# Side-chain swaps in a minibinder against a Myxococcales peptidase domain

The target was the peptidase S24/S26A/S26B/S26C domain-containing protein from a Myxococcales bacterium.

Target sequence: MLARLLKEGKPIRFFAQGRSMWPWIKAGDLVRIVPIDGPLRRGDVVLIERSPGDVLLHRLMEHQEGQLRLQGDHRNQDDGWFDRSQAIGKLAAIERKGRSIRISRFRALLLSRFLRRADGLLYRLRHFKVRR

Starting binder: DEAEEFFEYMMDLFEESVDAVVDDGNEERAEKLAKQILKELEEKEDDEELEDPIDFVKYLLKTFDEIIN

In silico complex, binder last:
Amino acid sequence: MLARLLKEGKPIRFFAQGRSMWPWIKAGDLVRIVPIDGPLRRGDVVLIERSPGDVLLHRLMEHQEGQLRLQGDHRNQDDGWFDRSQAIGKLAAIERKGRSIRISRFRALLLSRFLRRADGLLYRLRHFKVRR
Amino acid sequence: DEAEEFFEYMMDLFEESVDAVVDDGNEERAEKLAKQILKELEEKEDDEELEDPIDFVKYLLKTFDEIIN
Repeated sequence: MLARLLKEGKPIRFFAQGRSMWPWIKAGDLVRIVPIDGPLRRGDVVLIERSPGDVLLHRLMEHQEGQLRLQGDHRNQDDGWFDRSQAIGKLAAIERKGRSIRISRFRALLLSRFLRRADGLLYRLRHFKVRR
Repeated sequence: DEAEEFFEYMMDLFEESVDAVVDDGNEERAEKLAKQILKELEEKEDDEELEDPIDFVKYLLKTFDEIIN
């Protein structure tokens, strides 16, 4: 149903679930998804339909020759490559606790490097603790 | 630009706190660094664009504390 509305050119809203886009999108955030009406850029948050009723809302990491590589912001592995035709919408707004959250595509990409550095640091700490 | 430099600095401090425990066994220094990080984050809490990255660093400090204790 949601995919059909976007394919008809209508925006949708739903409450985010899970932690795959944490800390940029948190569980309980009200996300607004709009149809894609121009080029997608690295750092956009894209709604992909993997199969009917099976959707994924993750960040565009790479865009080549009609193929899109996506990854959740809190995921160590990307989701692989998807055909551009599977991209049915993109994130336009987030509302959290009654406030609008600005979407900073550039800053989200920049800070995702720190997520990976942080994961490595926490891995070291956990392995130190386990060894003790 | 300025936010990038700030969070790069925050990650440098967090890495130093991990190093203090892992390399030196110095939990006291790690605790001081964590308090410094929290203090510096409080100085940036007015900026709505930084809310999510600040939450990320706070998550790191909480996770660090949970692992140690």

Every structure here was computed rather than measured, as was every verdict on whether a swap strengthened, weakened or preserved binding.

## Valine 22 to tryptophan, phenylalanine 64 to serine

The first mutant changed the binder's valine 22 to tryptophan and phenylalanine 64 to serine, and was predicted to be harmful. Neither it nor the starting design could be placed reliably on the target, so contacts offered no explanation. The start remained the incumbent, the best design so far.

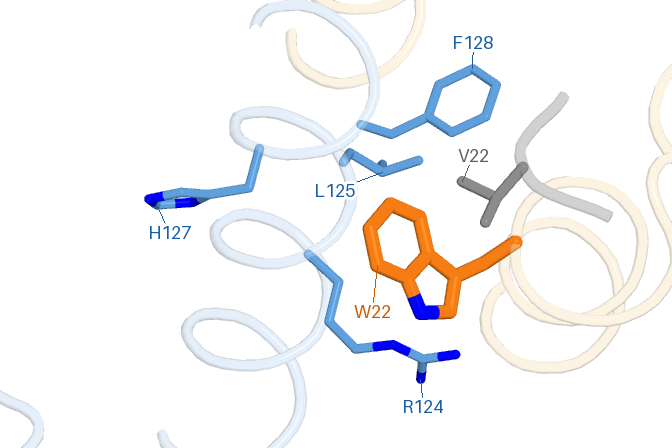
Valine 22 to tryptophan, with the old side chain gray, the new one orange, and target Arg124, Leu125, His127 and Phe128 blue. Only one of the repeated predictions is pictured each time, with dashes for its possible hydrogen bonds; the discussion ignores those that don't recur across predictions.

## Aspartate 52 to threonine, phenylalanine 56 to methionine

Swapping aspartate 52 to threonine and phenylalanine 56 to methionine was predicted to be harmless. This mutant did settle into position, with Thr52 against the target's Pro23 and Trp24, and Met56 against its Trp22 and Leu115. It fared no better overall, however, and was set aside.

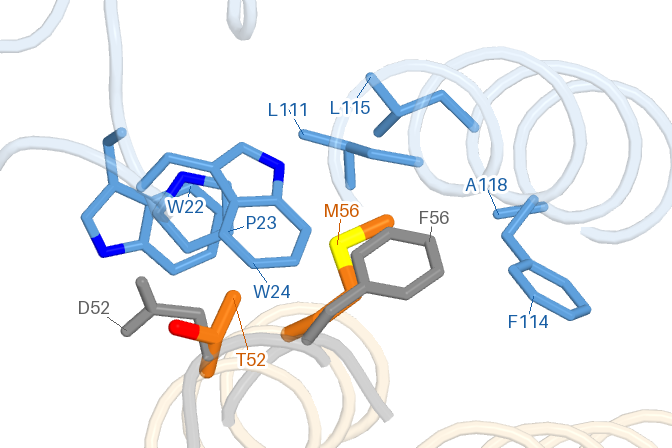
Aspartate 52 to threonine and phenylalanine 56 to methionine, near target Trp22, Pro23, Trp24 and Leu115.

## Phenylalanine 56 to glutamine

On its own, phenylalanine 56 to glutamine came out as harmful in the prediction. There was no trustworthy placement to inspect, though a polar amide may have suited this position less well than a hydrophobic side chain.

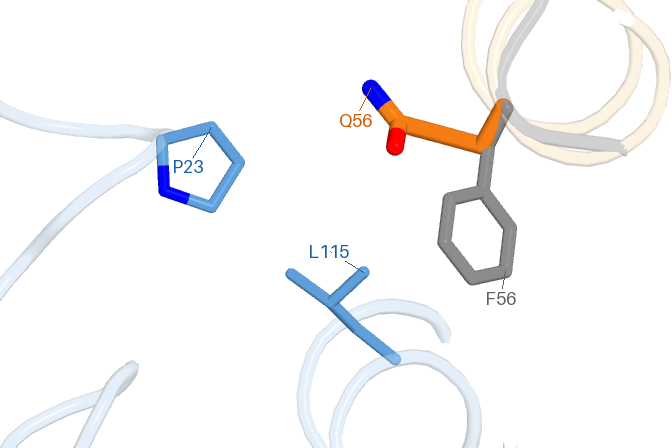
Phenylalanine 56 to glutamine near target Pro23 and Leu115, with the old binder overlaid on the new pose.

## Valine 22 to methionine, isoleucine 67 to aspartate

Next came valine 22 to methionine with isoleucine 67 to aspartate, a pair predicted to be harmful. Again the binder's position was uncertain, leaving the cause open and the starting design in place.

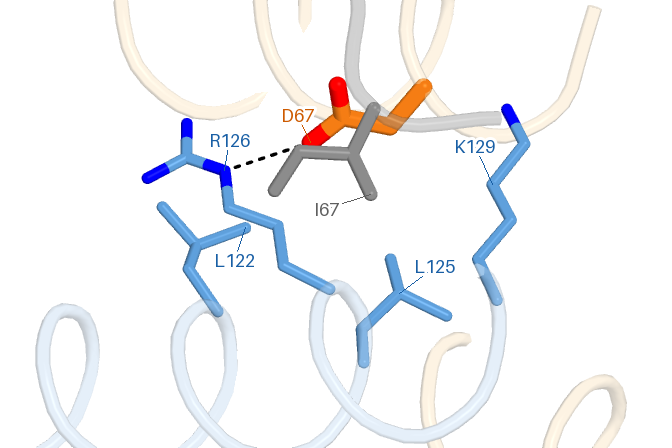
Isoleucine 67 to aspartate, overlaid in the new pose near target Leu125, Arg126 and Lys129.

## Aspartate 12 to asparagine, serine 17 to glutamine

Changing aspartate 12 to asparagine and serine 17 to glutamine was predicted to be helpful. In the binder's first helix, the neutral amide of Asn12 hydrogen-bonded to target Arg117, while Gln17 made no lasting contact. Glutamine generally favors helices more than serine does, so either swap could have contributed. This mutant became the incumbent.

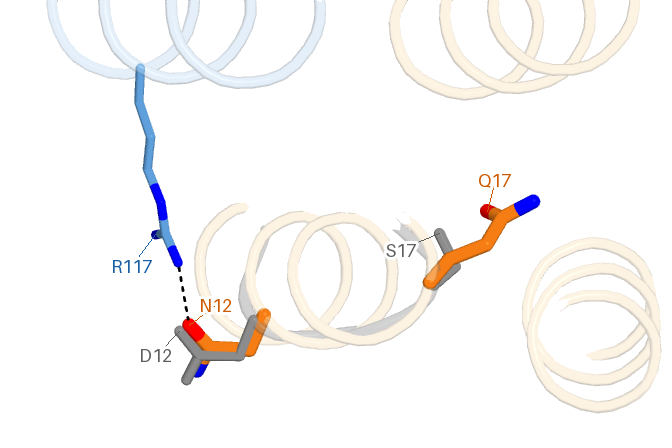
Aspartate 12 to asparagine and serine 17 to glutamine, with target Arg117.

## Glutamate 15 to leucine, aspartate 23 to asparagine

The prediction for glutamate 15 to leucine with aspartate 23 to asparagine was severely harmful. In the incumbent, Glu15 formed a salt bridge with target Arg117 and leaned on target Leu121, while Asp23 paired with target Arg124. The mutant had no dependable placement, plausibly because neutral side chains could not replace those charge pairs.

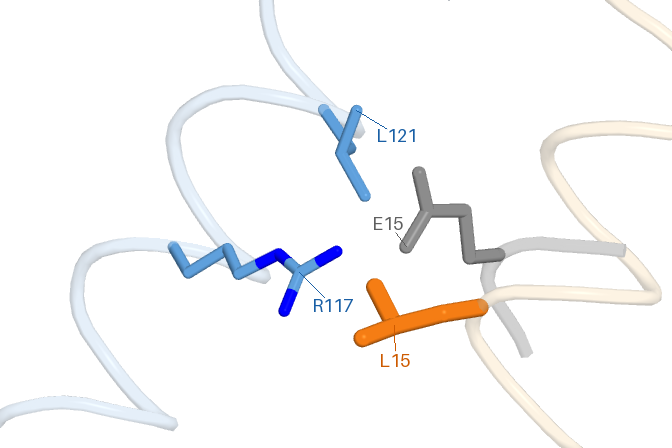
Glutamate 15 to leucine, beside target Arg117 and Leu121.

## Glutamate 8 to glutamine, phenylalanine 56 to leucine

Together, glutamate 8 to glutamine and phenylalanine 56 to leucine were predicted to be very harmful. Glu8 had bridged to the target's Arg113 and Arg117 and touched its Phe114; Phe56 had rested against its Trp22, Leu115 and Ala118. No convincing complex remained. Leucine may have filled the ring's space poorly, but the swaps were not separated.

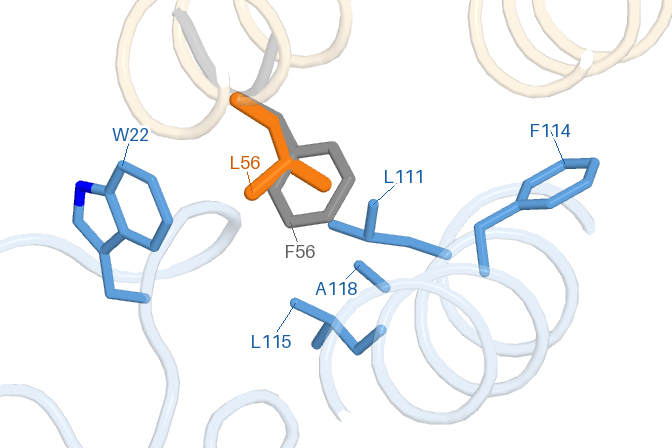
Phenylalanine 56 to leucine, overlaid in the incumbent's pose near target Trp22, Leu115 and Ala118.

## Glutamate 15 to aspartate, isoleucine 67 to leucine

Glutamate 15 to aspartate, paired with isoleucine 67 to leucine, was predicted to do great harm. Glu15 had reached target Arg117 and Leu121, and Ile67 had lain against target Leu125, Arg126 and Lys129. Charge and hydrophobicity were preserved, yet the docking became uncertain, suggesting that reach or shape mattered at one or both positions.

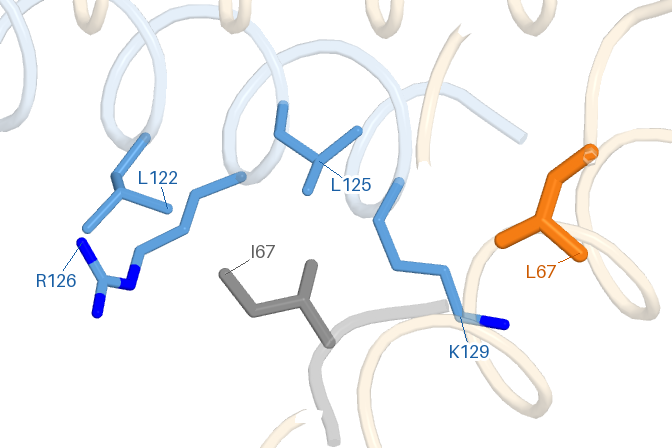
Isoleucine 67 to leucine, overlaid in the incumbent's pose near target Leu125, Arg126 and Lys129.

## Alanine 3 to phenylalanine

The single swap of alanine 3 to phenylalanine was predicted to be very helpful. Near the start of the first helix, alanine had only grazed target Arg107, whereas the ring lay against the target's Arg107, Leu110 and Leu111. It probably covered a hydrophobic patch beyond a methyl group's reach. Elsewhere, binder Glu51 gained a salt bridge to target Lys26, and binder Phe56 met target Trp24. Phe3 joined Asn12 and Gln17 in the new incumbent.

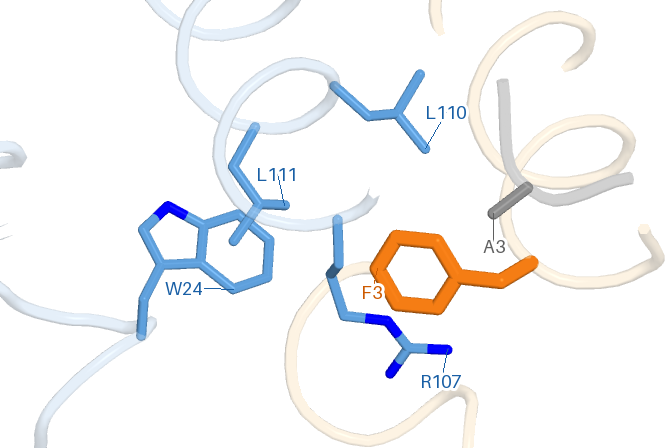
Alanine 3 to phenylalanine, among target Trp24, Arg107, Leu110 and Leu111.

## Asparagine 12 to glutamine, aspartate 19 to glutamine

Taking asparagine 12 to glutamine and aspartate 19 to glutamine was strongly harmful in the prediction. Asn12 had hydrogen-bonded to target Arg117, and Asp19 had formed a salt bridge with target Arg124. The mutant found no clear position; the longer amide, the missing charge or both could have been responsible.

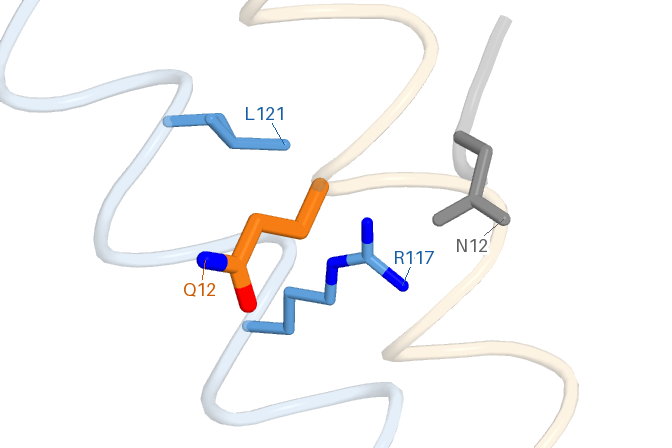
Asparagine 12 to glutamine, overlaid in the incumbent's pose near target Arg117 and Leu121.

## Aspartate 19 to arginine

By itself, aspartate 19 to arginine was predicted to be very harmful. It put a positive charge where an acid had paired with target Arg124, and the binder could no longer be placed reliably. Along with the preceding mutant, this suggested that position 19 needed a negative charge.

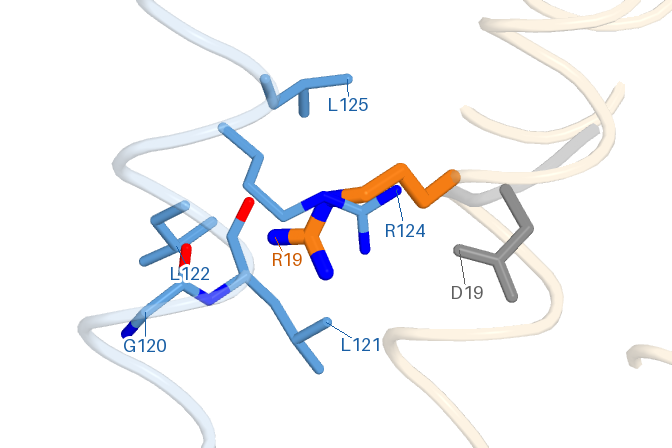
Aspartate 19 to arginine, overlaid in the incumbent's pose near target Leu121, Arg124 and Leu125.

## Asparagine 12 to aspartate, aspartate 55 to proline

A mutant combining asparagine 12 to aspartate with aspartate 55 to proline was predicted to be highly harmful. Asp12 formed a salt bridge with target Arg117, but Pro55 kept neither Asp55's bridge to target Lys26 nor its contact with target Trp22. Binder Glu51 also parted from target Lys26 and Arg99. Proline may have disturbed the third helix, and a new salt bridge was evidently no guarantee of improvement.

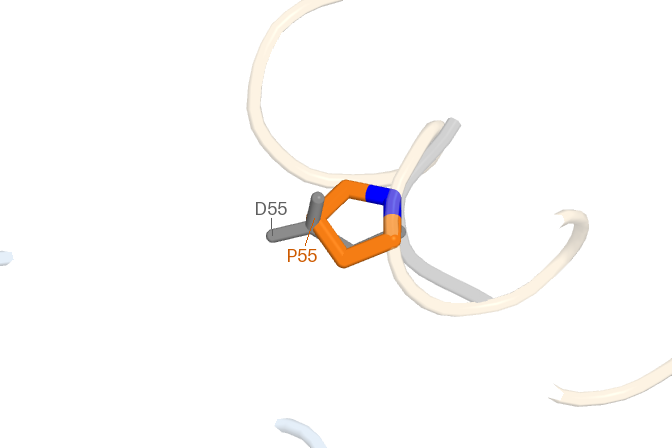
Aspartate 55 to proline, overlaid in the new pose, with no target residue close enough to draw.

## Phenylalanine 7 to glutamine, isoleucine 67 to tryptophan

For phenylalanine 7 to glutamine with isoleucine 67 to tryptophan, the predicted harm was large. Phe7 had touched the target's aromatic Trp24 and Phe114, and Ile67 its Leu125 and Arg126. No credible docking survived, perhaps from lost hydrophobic contact at one end of the interface or crowding at the other.

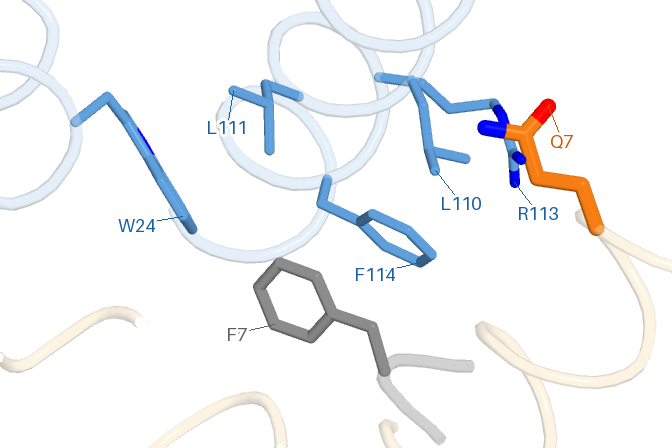
Phenylalanine 7 to glutamine, overlaid in the incumbent's pose near target Trp24, Leu111 and Phe114.

## Phenylalanine 14 to leucine, tyrosine 59 to leucine

Swapping phenylalanine 14 to leucine and tyrosine 59 to leucine was predicted to be very harmful. Phe14 had covered target Leu121 and Leu122, whereas Leu14 only brushed the former. Leu59 kept the tyrosine's contact with target Trp22 but lost target His74. Binder Val18 picked up contacts, apparently without compensating for the missing rings.

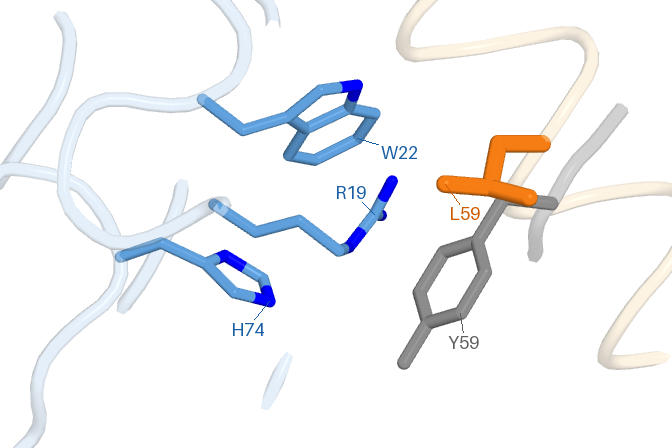
Tyrosine 59 to leucine, beside target Arg19, Trp22 and His74.

## Glutamate 8 to lysine, proline 53 to valine

Glutamate 8 to lysine and proline 53 to valine were together predicted to be helpful. Lys8 stayed against target Phe114 but gave up the salt bridge to target Arg117, so an acid here appeared dispensable. Val53 touched target Trp24, as proline had. The binder's Phe7, Asp55 and Ile68 gained contacts with target Leu111, Pro23 and Phe128, respectively, while its Leu60 left target Ala118. Removing proline may have let the third helix settle better, though neither swap was tested alone. Both entered the incumbent.

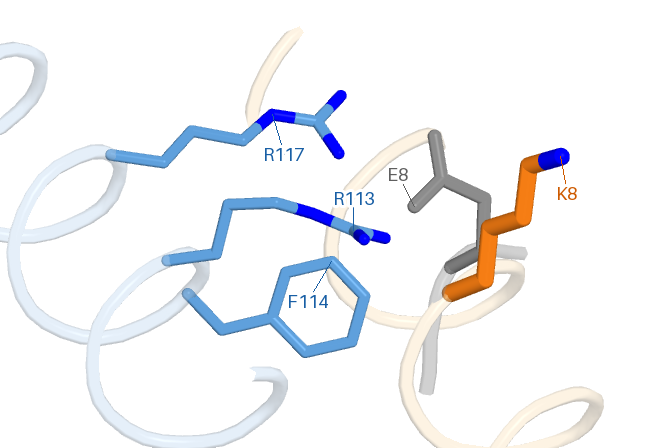
Glutamate 8 to lysine, beside target Arg113, Phe114 and Arg117.

## Aspartate 55 to asparagine

Then came aspartate 55 to asparagine, predicted to be severely harmful. Asp55 had bridged to target Lys26 while resting on target Trp22 and Pro23. Asn55 held no steady contact, and binder Glu51 lost its own bridge to that lysine. Because aspartate and asparagine are nearly the same size, charge was the likely explanation.

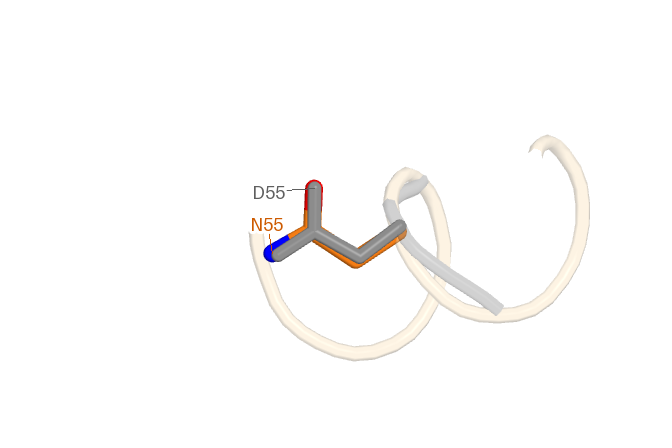
Aspartate 55 to asparagine, overlaid in the new pose, with no target residue near enough to show.

## Glutamate 4 to leucine, valine 53 to tryptophan

Changing glutamate 4 to leucine and valine 53 to tryptophan was predicted to be very harmful. Leu4 kept target Leu110 but lost target Phe106. Trp53 extended beyond the target's Trp24 to its Arg107, Leu110 and Leu111. Meanwhile, binder Phe3 lost those leucines and binder Phe7 lost target Trp24, suggesting that the bulky newcomer displaced useful neighbors.

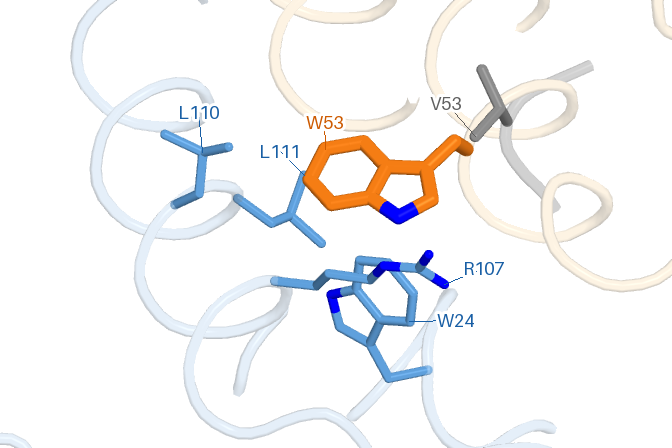
Valine 53 to tryptophan, among target Trp24, Arg107, Leu110 and Leu111.

## Phenylalanine 7 to methionine, aspartate 52 to valine

Phenylalanine 7 to methionine with aspartate 52 to valine was harmful in the prediction. Met7 retained target Leu111 and Phe114 but lost target Trp24. Val52 still touched the target's Pro23 and Trp24, without aspartate's salt bridges to its Lys26 and Arg96. Either loss could have mattered, despite new bridges elsewhere.

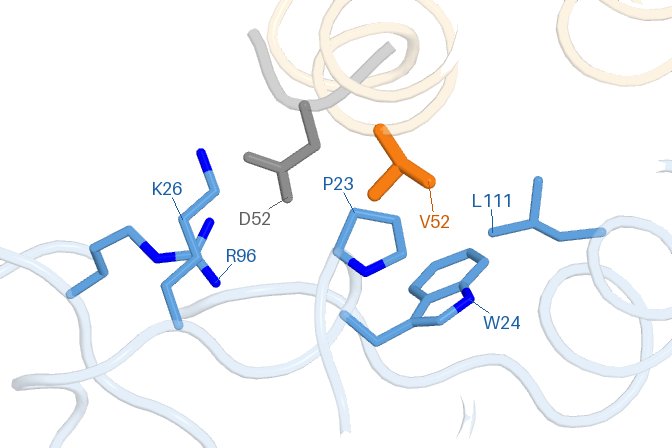
Aspartate 52 to valine, near target Pro23, Trp24, Lys26 and Arg96.

## Valine 53 to isoleucine

Valine 53 to isoleucine was predicted to be harmless. Both branched side chains rested on target Trp24, and the extra carbon brought no evident advantage, so the incumbent stood.

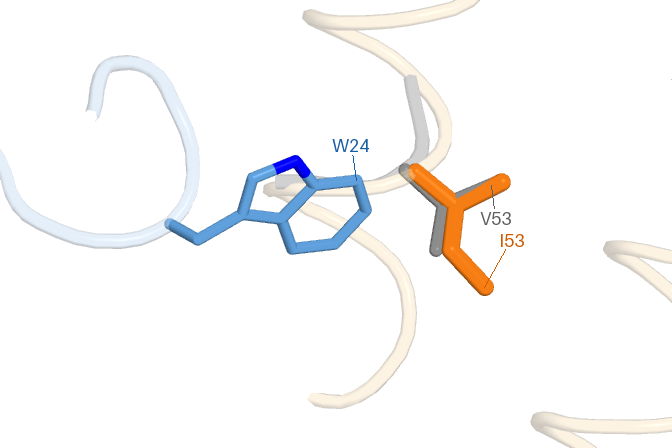
Valine 53 to isoleucine, beside target Trp24.

## The final design and what the predictions favored

The best design carried Phe3, Lys8, Asn12, Gln17 and Val53. It was predicted to be far better than the start, with a confidently modelled interface.

Final binder: DEFEEFFKYMMNLFEEQVDAVVDDGNEERAEKLAKQILKELEEKEDDEELEDVIDFVKYLLKTFDEIIN

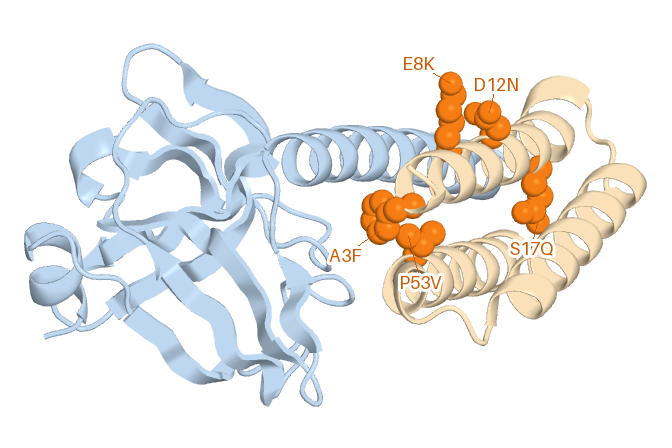
The final complex, with the target pale blue, the binder pale orange and the changed side chains as orange spheres.

The predictions favored a hydrophobic face, built from the binder's first and third helices, covering the target's helical stretch from Phe106 to Lys129 and its loop around Trp24. The clearest gain came from an aromatic ring at binder position 3, against target Leu110 and Leu111. Rings also seemed preferable at binder positions 7, 14, 56 and 59, as did isoleucine at 67, although that evidence came mostly from paired swaps, and methionine at 56 was tolerated in one early pair.

Around that face, the predictions favored acids opposite the target's basic residues, most clearly binder Asp19 for target Arg124 and binder Asp55 for target Lys26. The binder's Glu15, Asp23, Glu51 and Asp52 supplied further salt bridges. Not every position needed an acid, since the best design had asparagine at 12 and lysine at 8.

At binder position 53, valine or isoleucine served about equally. The predictions argued against reversing the charge at 19 or neutralizing it at 55 and, less directly, against tryptophan at 53, proline at 55 and trimming the interface's aromatic rings to leucine.